# A nanobody against an MbcA/ParS/Xre antitoxin

The target was an MbcA/ParS/Xre antitoxin family protein from Pseudomonas aeruginosa.

Target sequence: MSDLKQIKIIHELIQILGLPSEASEALEFSLWLFGNNVDATLRWLQEPARGLGHKKPVDLLMTEEGRKQVILLINRIEYGVGL

Starting nanobody, numbered sequentially along the chain: QVQLVESGGGLVQAGGSLRLSCAASGRTDRVLAVGWFRQAPGKEREIVGAIRVLLGSTYYADSVRGRVTISRDYAQNTVYLQMNSLKPEDTAVYYCAANTRPLVDLRLSESDIDYWGQGTQVTVSS

Here is the predicted structure of the unmutated complex.
Amino acid sequence: MSDLKQIKIIHELIQILGLPSEASEALEFSLWLFGNNVDATLRWLQEPARGLGHKKPVDLLMTEEGRKQVILLINRIEYGVGL
Amino acid sequence: QVQLVESGGGLVQAGGSLRLSCAASGRTDRVLAVGWFRQAPGKEREIVGAIRVLLGSTYYADSVRGRVTISRDYAQNTVYLQMNSLKPEDTAVYYCAANTRPLVDLRLSESDIDYWGQGTQVTVSS
């Protein structure tokens, strides 16, 4: 069941990265960005991003405002023009 | 492509209940949220509520809060709108709608919708 596998992966990422459960949706969209490639998602989450003012996505996922910024960046990467 | 087909509409007496279904087919793996919208005669189409397909969080418009429930049957790729305590002002064409883009806000607007169903009529008699 692919949905159950996705939910399990999201829970594991929360534990590995020390994130609040509220980050689950942003992690779903982060996995979506990389076609559910967990290794690529983990690398992206832990690397400073120019579109986040050189902050790491994982650090922004700790707060509600940071989670919104990460989701907006994901949308810009896939559908926007520019940063 | 995603195809959406609503069913379950009809005539019901005020105070009654009705369950609408939205069956999804095609590239349903791309659907991130499903919304229910309605359009009453002479009015603009408005959101009723929405559900995040994977994680199941929901949003309900104030006009229906406490009277409706949106749920999902993953096995059948179907989203339901359960409506209770129906009023004549709930008379409308009800549409299911699919969003395929990551969005911060589950209060979907029409511009957030990538695929629409054909609509199903709900008529509430007094």

All structures and binding effects described here were computed, not measured, and may be mistaken.

## The CDR2 loop

The first mutant combined R52Q, L54V and L55Y in the binder's CDR2. R52 had formed a salt bridge with the target's E25 and lain against E25 and F29. L54 had touched the target's D3, Q6, I7 and E28, and L55 its S24 and E25. Predicted binding was far weaker, and the starting design remained the incumbent, the best so far. No reliable pose emerged. Losing the salt bridge may have hurt, but so might reshaping either leucine.

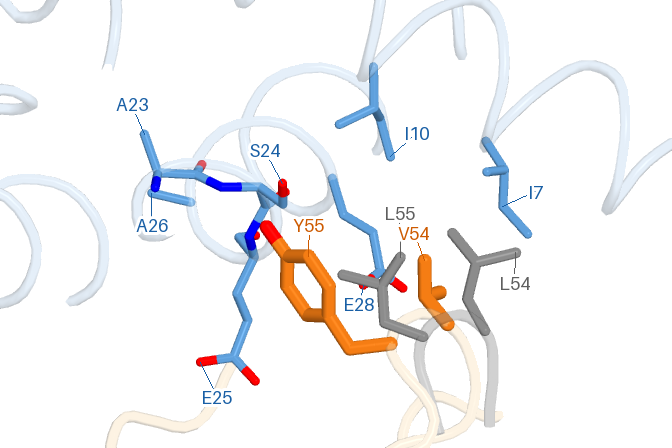
L55Y and L54V laid onto the earlier pose near target I7, I10, S24, E25 and E28, with old side chains gray, new ones orange and target residues blue. Each close-up shows one of several predicted models, with close polar atoms joined by dashes; the text follows the consensus of the predictions, so the two can differ.

The next mutant carried V53R and L54I in CDR2, with V104G in CDR3. V53 had made no steady contact, L54 lay by the target's I7 and E28, and V104 had rested on its K68, I71 and L72. This design ranked better and became the incumbent. R53 formed a salt bridge with the target's D3, and I54 kept the leucine's contacts while adding a backbone hydrogen bond to E28. G104 only grazed the target's E25 and F29. In CDR1, the unchanged R30 gained packing and backbone hydrogen bonding with the target's W32 and a salt bridge with its E78. The new charge pairs plausibly helped, though no single mutation could be credited.

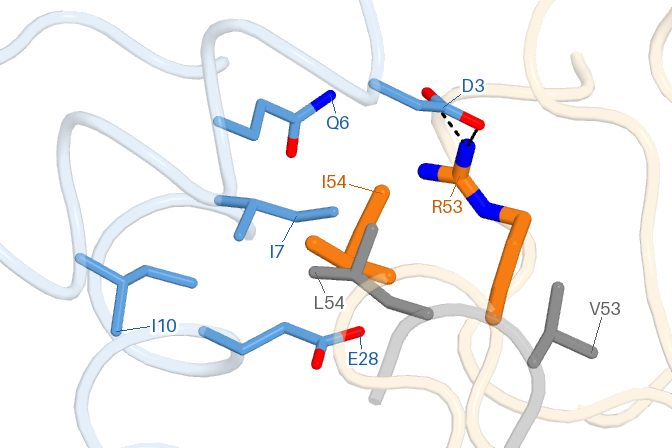
L54I and V53R beside target D3, Q6, I7, I10 and E28.

## The aromatic patch and its acidic neighbours

L32W enlarged a CDR1 leucine that had sat against the target's F29 and W32. Computed binding went down sharply, and the mutation was discarded. The complex had no dependable pose. Both side chains are hydrophobic, so the likely problem was fitting a broad, rigid indole beside the target's rings.

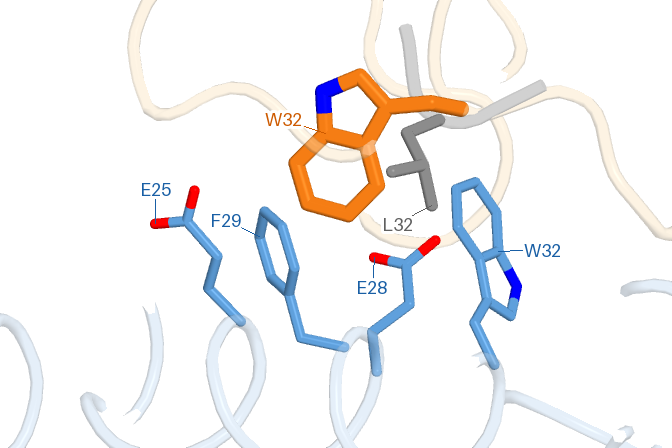
L32W with target E25, E28, F29 and W32.

R53K, I54L and G104A came together. R53 had paired with the target's D3, I54 had packed around its I7 and hydrogen-bonded to E28, and G104 had scarcely met the surface. The mutant ranked worse and was not kept. K53 preserved the salt bridge and A104 made only glancing contact, but L54 lacked the backbone bond to E28. The binder's R52 and L55 also lost contacts with E28, and L55 left the target's I10. A less snug CDR2 may explain the decline, perhaps because isoleucine's branch near the backbone had helped shape the loop.

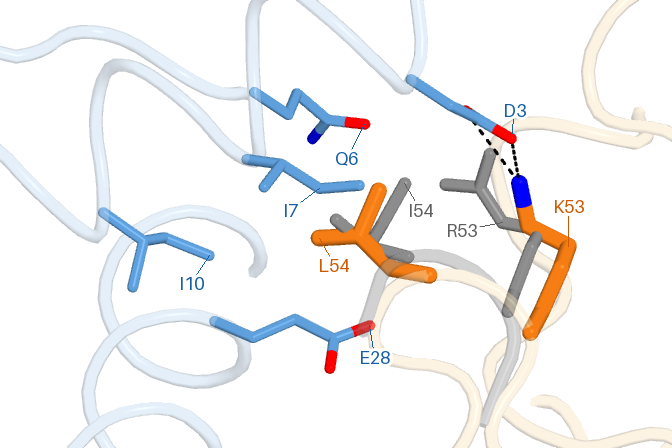
I54L and R53K near target D3, Q6, I7, I10 and E28.

S57R replaced a CDR2 serine that had no lasting contact with the target. The mutation was predicted to be beneficial and joined the incumbent. R57 made a salt bridge with the target's E25, already a partner of the binder's R52, although L55 lost its backbone hydrogen bond to E28. Arginine probably helped by reaching an acidic group that serine was too short to engage.

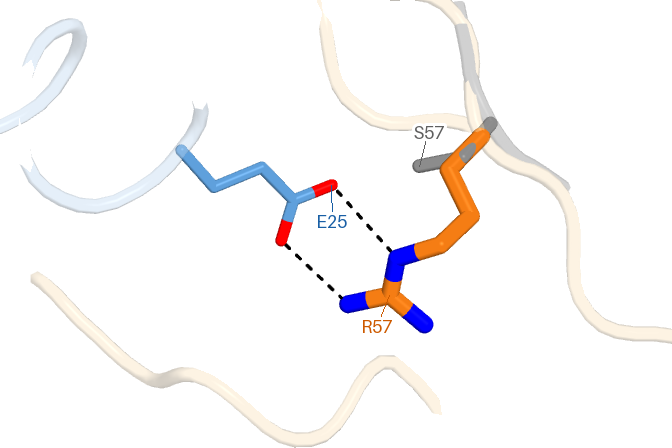
S57R and target E25.

Another mutant combined L32E, R52K and R57K. L32 had touched the target's F29 and W32, both arginines had paired with its E25, and R52 had also leaned on E28 and F29. It was expected to be a much weaker binder and was dropped. No convincing pose was found. A carboxylate would seem ill-suited to an aromatic patch bordered by glutamates, but the lysines could also have contributed.

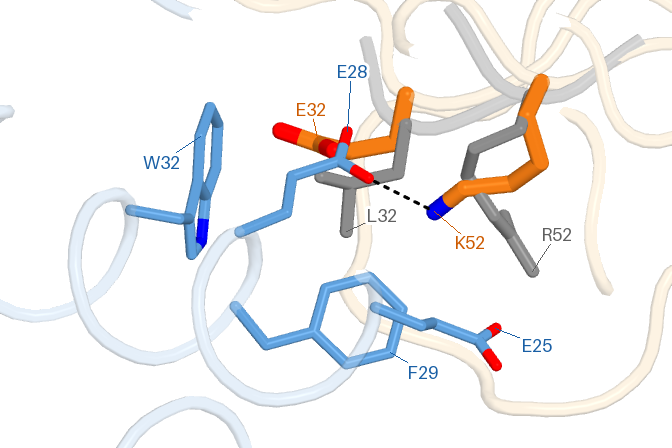
R52K and L32E among target E25, E28, F29 and W32.

## The CDR3 loop

R52M was tested with T100L and P102T in CDR3. R52 had paired with the target's E25, and T100 had made a backbone hydrogen bond to its Y79. P102 had nestled against the target's F29, W32, I74 and N75, with a backbone bond to N75. The mutant ranked far worse, leaving the incumbent in place. Without a trustworthy pose, the loss of the arginine's charge could not be separated from the changes in CDR3.

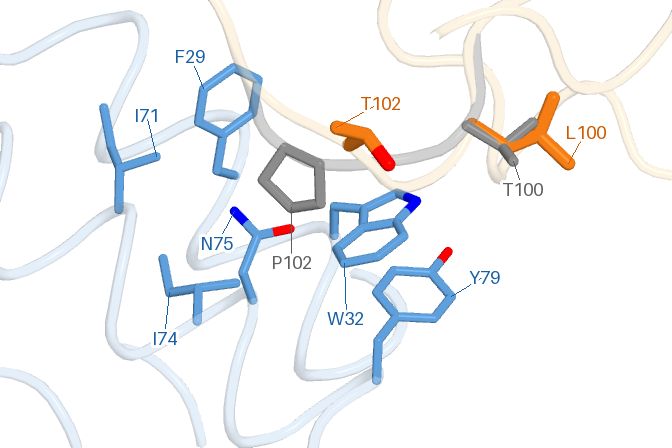
P102T and T100L laid onto the earlier pose, with target F29, W32, I74, N75 and Y79.

P102W alone replaced the proline lying between the target's aromatic patch and N75. It was predicted to be strongly deleterious and was rejected. The tryptophan kept the backbone bond to N75 and contact with F29, but exchanged packing on the target's W32, I74 and N75 for E25 and I71. The binder's R52 stopped packing against E25 and F29, and I54 lost its bond to E28. The larger ring apparently intruded on the surface that R52 had used, and proline's restraint on the loop may also have been missed.

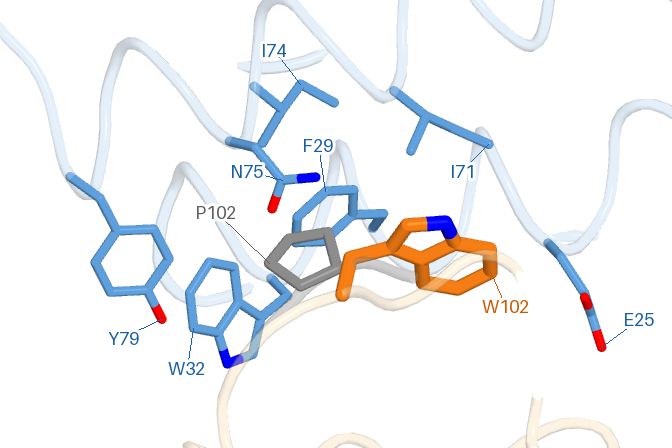
P102W among target E25, F29, W32, I71, I74 and N75.

L55F, R57Y and P102Q followed. L55 had covered the target's I10, S24, E25 and E28, R57 had paired with E25, and P102 had sat by F29, W32 and N75. Predicted binding was much weaker, so none was retained. The mutant could not be placed with confidence. Extra bulk, a lost charge pair and the removal of proline were all possible causes.

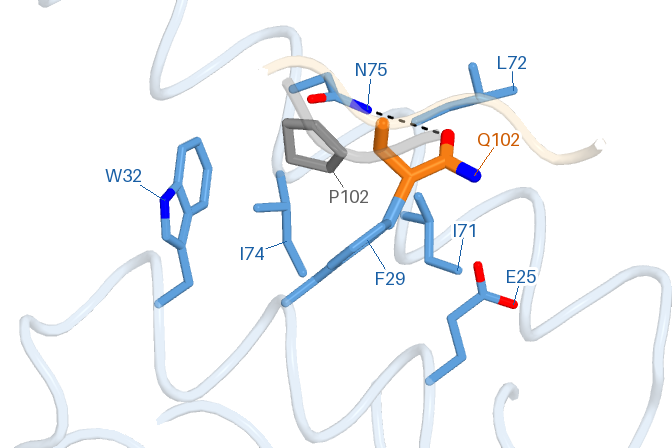
P102Q near target E25, F29, W32, I71, I74 and N75.

V31I in CDR1 accompanied L103K and G104A in CDR3. V31 had no steady partner, while L103 had only brushed the target's F29, and G104 its E25 and F29. Computed binding went up, and all three entered the incumbent. I31 still made no steady contact, and K103 and A104 merely skimmed the surface, now including the target's I71. The binder's L55 regained its backbone bond to E28, whereas R30 lost a hydrogen bond to the backbone of the target's W32 and P102 left its I74. These contacts did not clearly explain the gain.

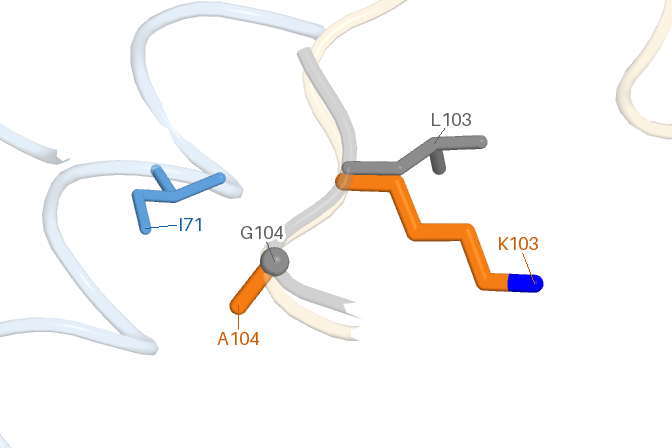
G104A and L103K near target I71.

## Around binder position 52

The next mutant carried R52H, R53P and K103L. The arginines had formed salt bridges with the target's E25 and D3, respectively, while K103 had lightly touched its F29 and I71. The design ranked far worse and was set aside. It yielded no reliable pose. Histidine is shorter than arginine and mostly uncharged, and proline is uncharged and restricts the backbone, so both salt bridges were probably forfeited.

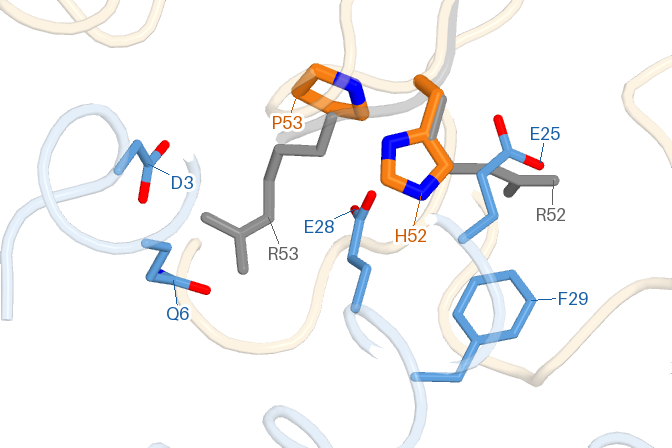
R52H and R53P laid onto the earlier pose, with target D3, Q6, E25, E28 and F29.

R52K on its own kept the charge of a residue that had paired with the target's E25 and lain across E25, E28 and F29. Computed binding fell steeply, and the arginine stayed. Lysine still formed the salt bridge but lost the packing. The binder's I54 and L55 both lost backbone bonds to E28, and L55 withdrew from the target's I10. Charge alone thus seemed insufficient: arginine's flat guanidinium group probably also helped seat the loop.

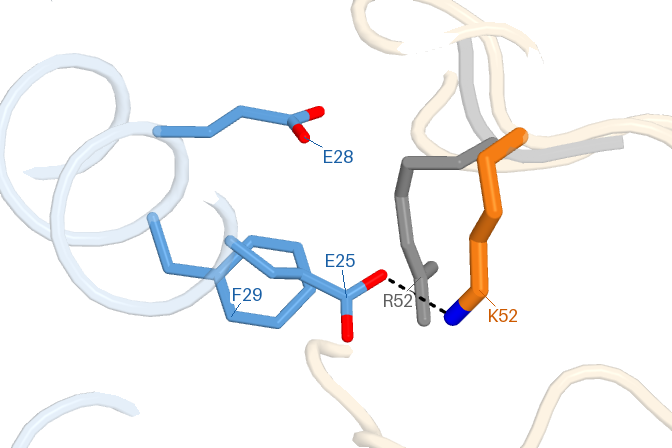
R52K beside target E25, E28 and F29.

L32F, I54M and R101E spanned all three CDRs. L32 had met the target's F29 and W32, I54 its D3, Q6, I7 and E28, and R101 its Y79. This mutant was expected to be a far weaker binder and was not pursued. No credible pose was obtained. Phenylalanine may have crowded position 32, as suspected for tryptophan, but the flexible methionine and the charge reversal could not be excluded.

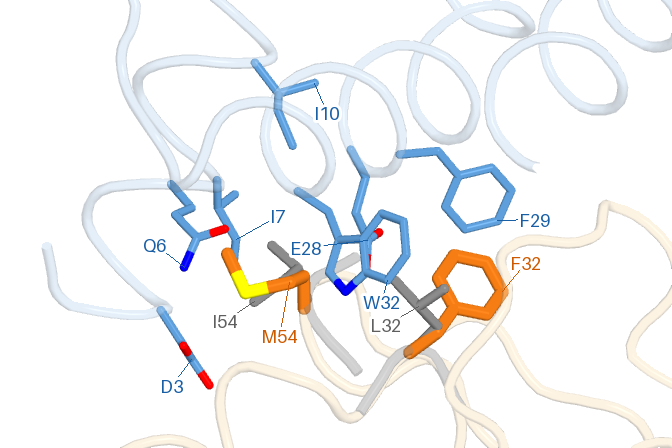
I54M and L32F laid onto the earlier pose, with target D3, Q6, I7, E28, F29 and W32.

## The tip of CDR2

I54H was combined with R101M and A104V. I54 had covered the target's D3, Q6, I7 and E28, R101 had rested on its Y79, and A104 had barely reached the surface. Predicted binding was far weaker, and the incumbent stood. H54 kept Q6 and E28, including the backbone bond, but lost D3 and I7. M101 still touched Y79, V104 met the target's E25, and the binder's framework Y74 lost the target's L4. Poorer packing on the target's N-terminal helix was a plausible cause, though not an isolated one.

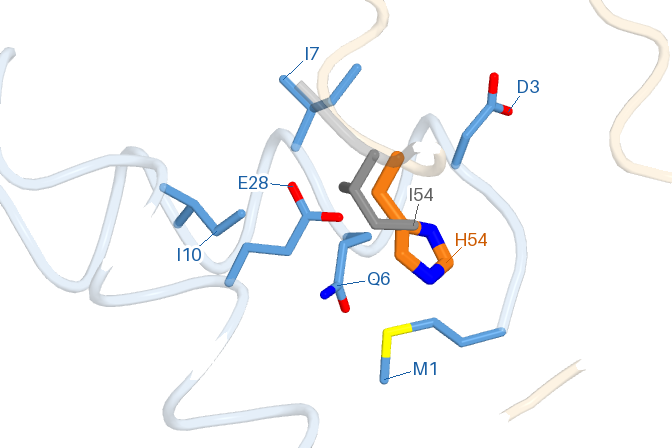
I54H near target D3, Q6, I7, I10 and E28.

L55N put a polar amide in place of the leucine that had packed against the target's I10, S24, E25 and E28 and formed a backbone bond to E28. It was predicted to be highly deleterious and was discarded. Asparagine lost I10 and that bond, and only grazed the other residues. The binder's I54 also lost its bond to E28, and R30 its salt bridge with the target's E78, despite some new contacts elsewhere. Leucine's nonpolar surface probably helped hold the loop against the target.

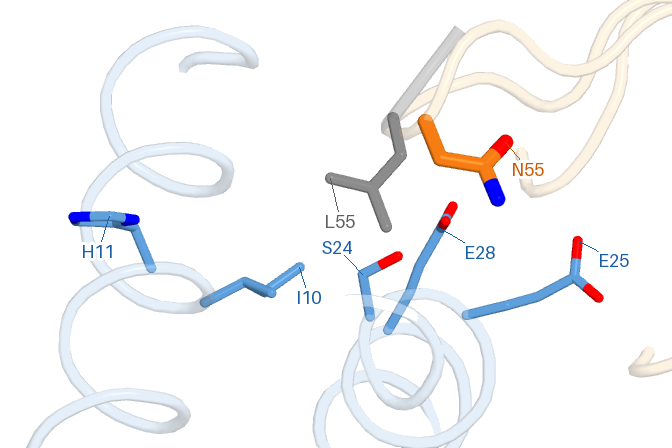
L55N among target I10, H11, S24, E25 and E28.

I54Q replaced the neighbouring isoleucine, which had touched the target's D3, Q6, I7 and E28. The mutant ranked far worse, and isoleucine was retained. Glutamine preserved the backbone bond to E28 and all the packing except that on I7. Histidine had lost I7 too, suggesting that this hydrophobic contact mattered. Leucine had kept I7 but lacked the backbone bond, and among the variants with a reliable pose only isoleucine provided both.

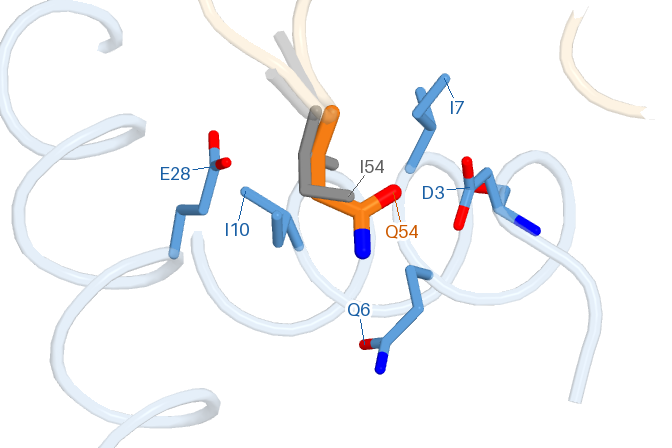
I54Q beside target D3, Q6, I7, I10 and E28.

## What the target asks of a binder

The best design was the incumbent formed by adding V31I, L103K and G104A. Relative to the start it carried V31I, V53R, L54I, S57R, L103K and V104A. Its predicted binding was far stronger, and its interface was modelled with confidence.

Final sequence: QVQLVESGGGLVQAGGSLRLSCAASGRTDRILAVGWFRQAPGKEREIVGAIRRILGRTYYADSVRGRVTISRDYAQNTVYLQMNSLKPEDTAVYYCAANTRPKADLRLSESDIDYWGQGTQVTVSS

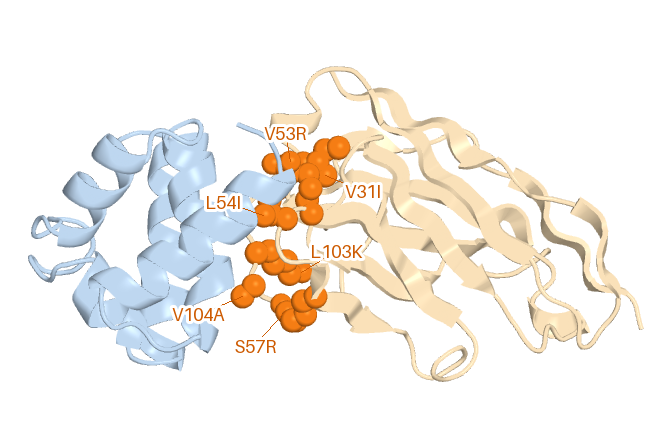
The final complex, with the target pale blue, the binder pale orange and side chains that differ from the start as orange spheres.

The predictions favored a positively charged CDR2 with an aliphatic tip. Binder R52 and R57 paired with the target's E25, while R53 and framework R72 paired with its D3. Isoleucine at binder position 54 and leucine at 55 covered the target's I7 and I10, respectively, and both made backbone bonds to E28. The target's F29 and W32 were best matched by the compact, nonpolar L32 and P102. Binder R30 reached the target's W32 and E78, and T100 and R101 met its Y79, though these residues were never tested singly.

The clearest substitutions to avoid, according to the predictions, were lysine at binder position 52, tryptophan at 32 or 102, and polar amides at 54 or 55. The favored changes added positive charge at idle positions near the target's acidic residues and kept the close packing already in place.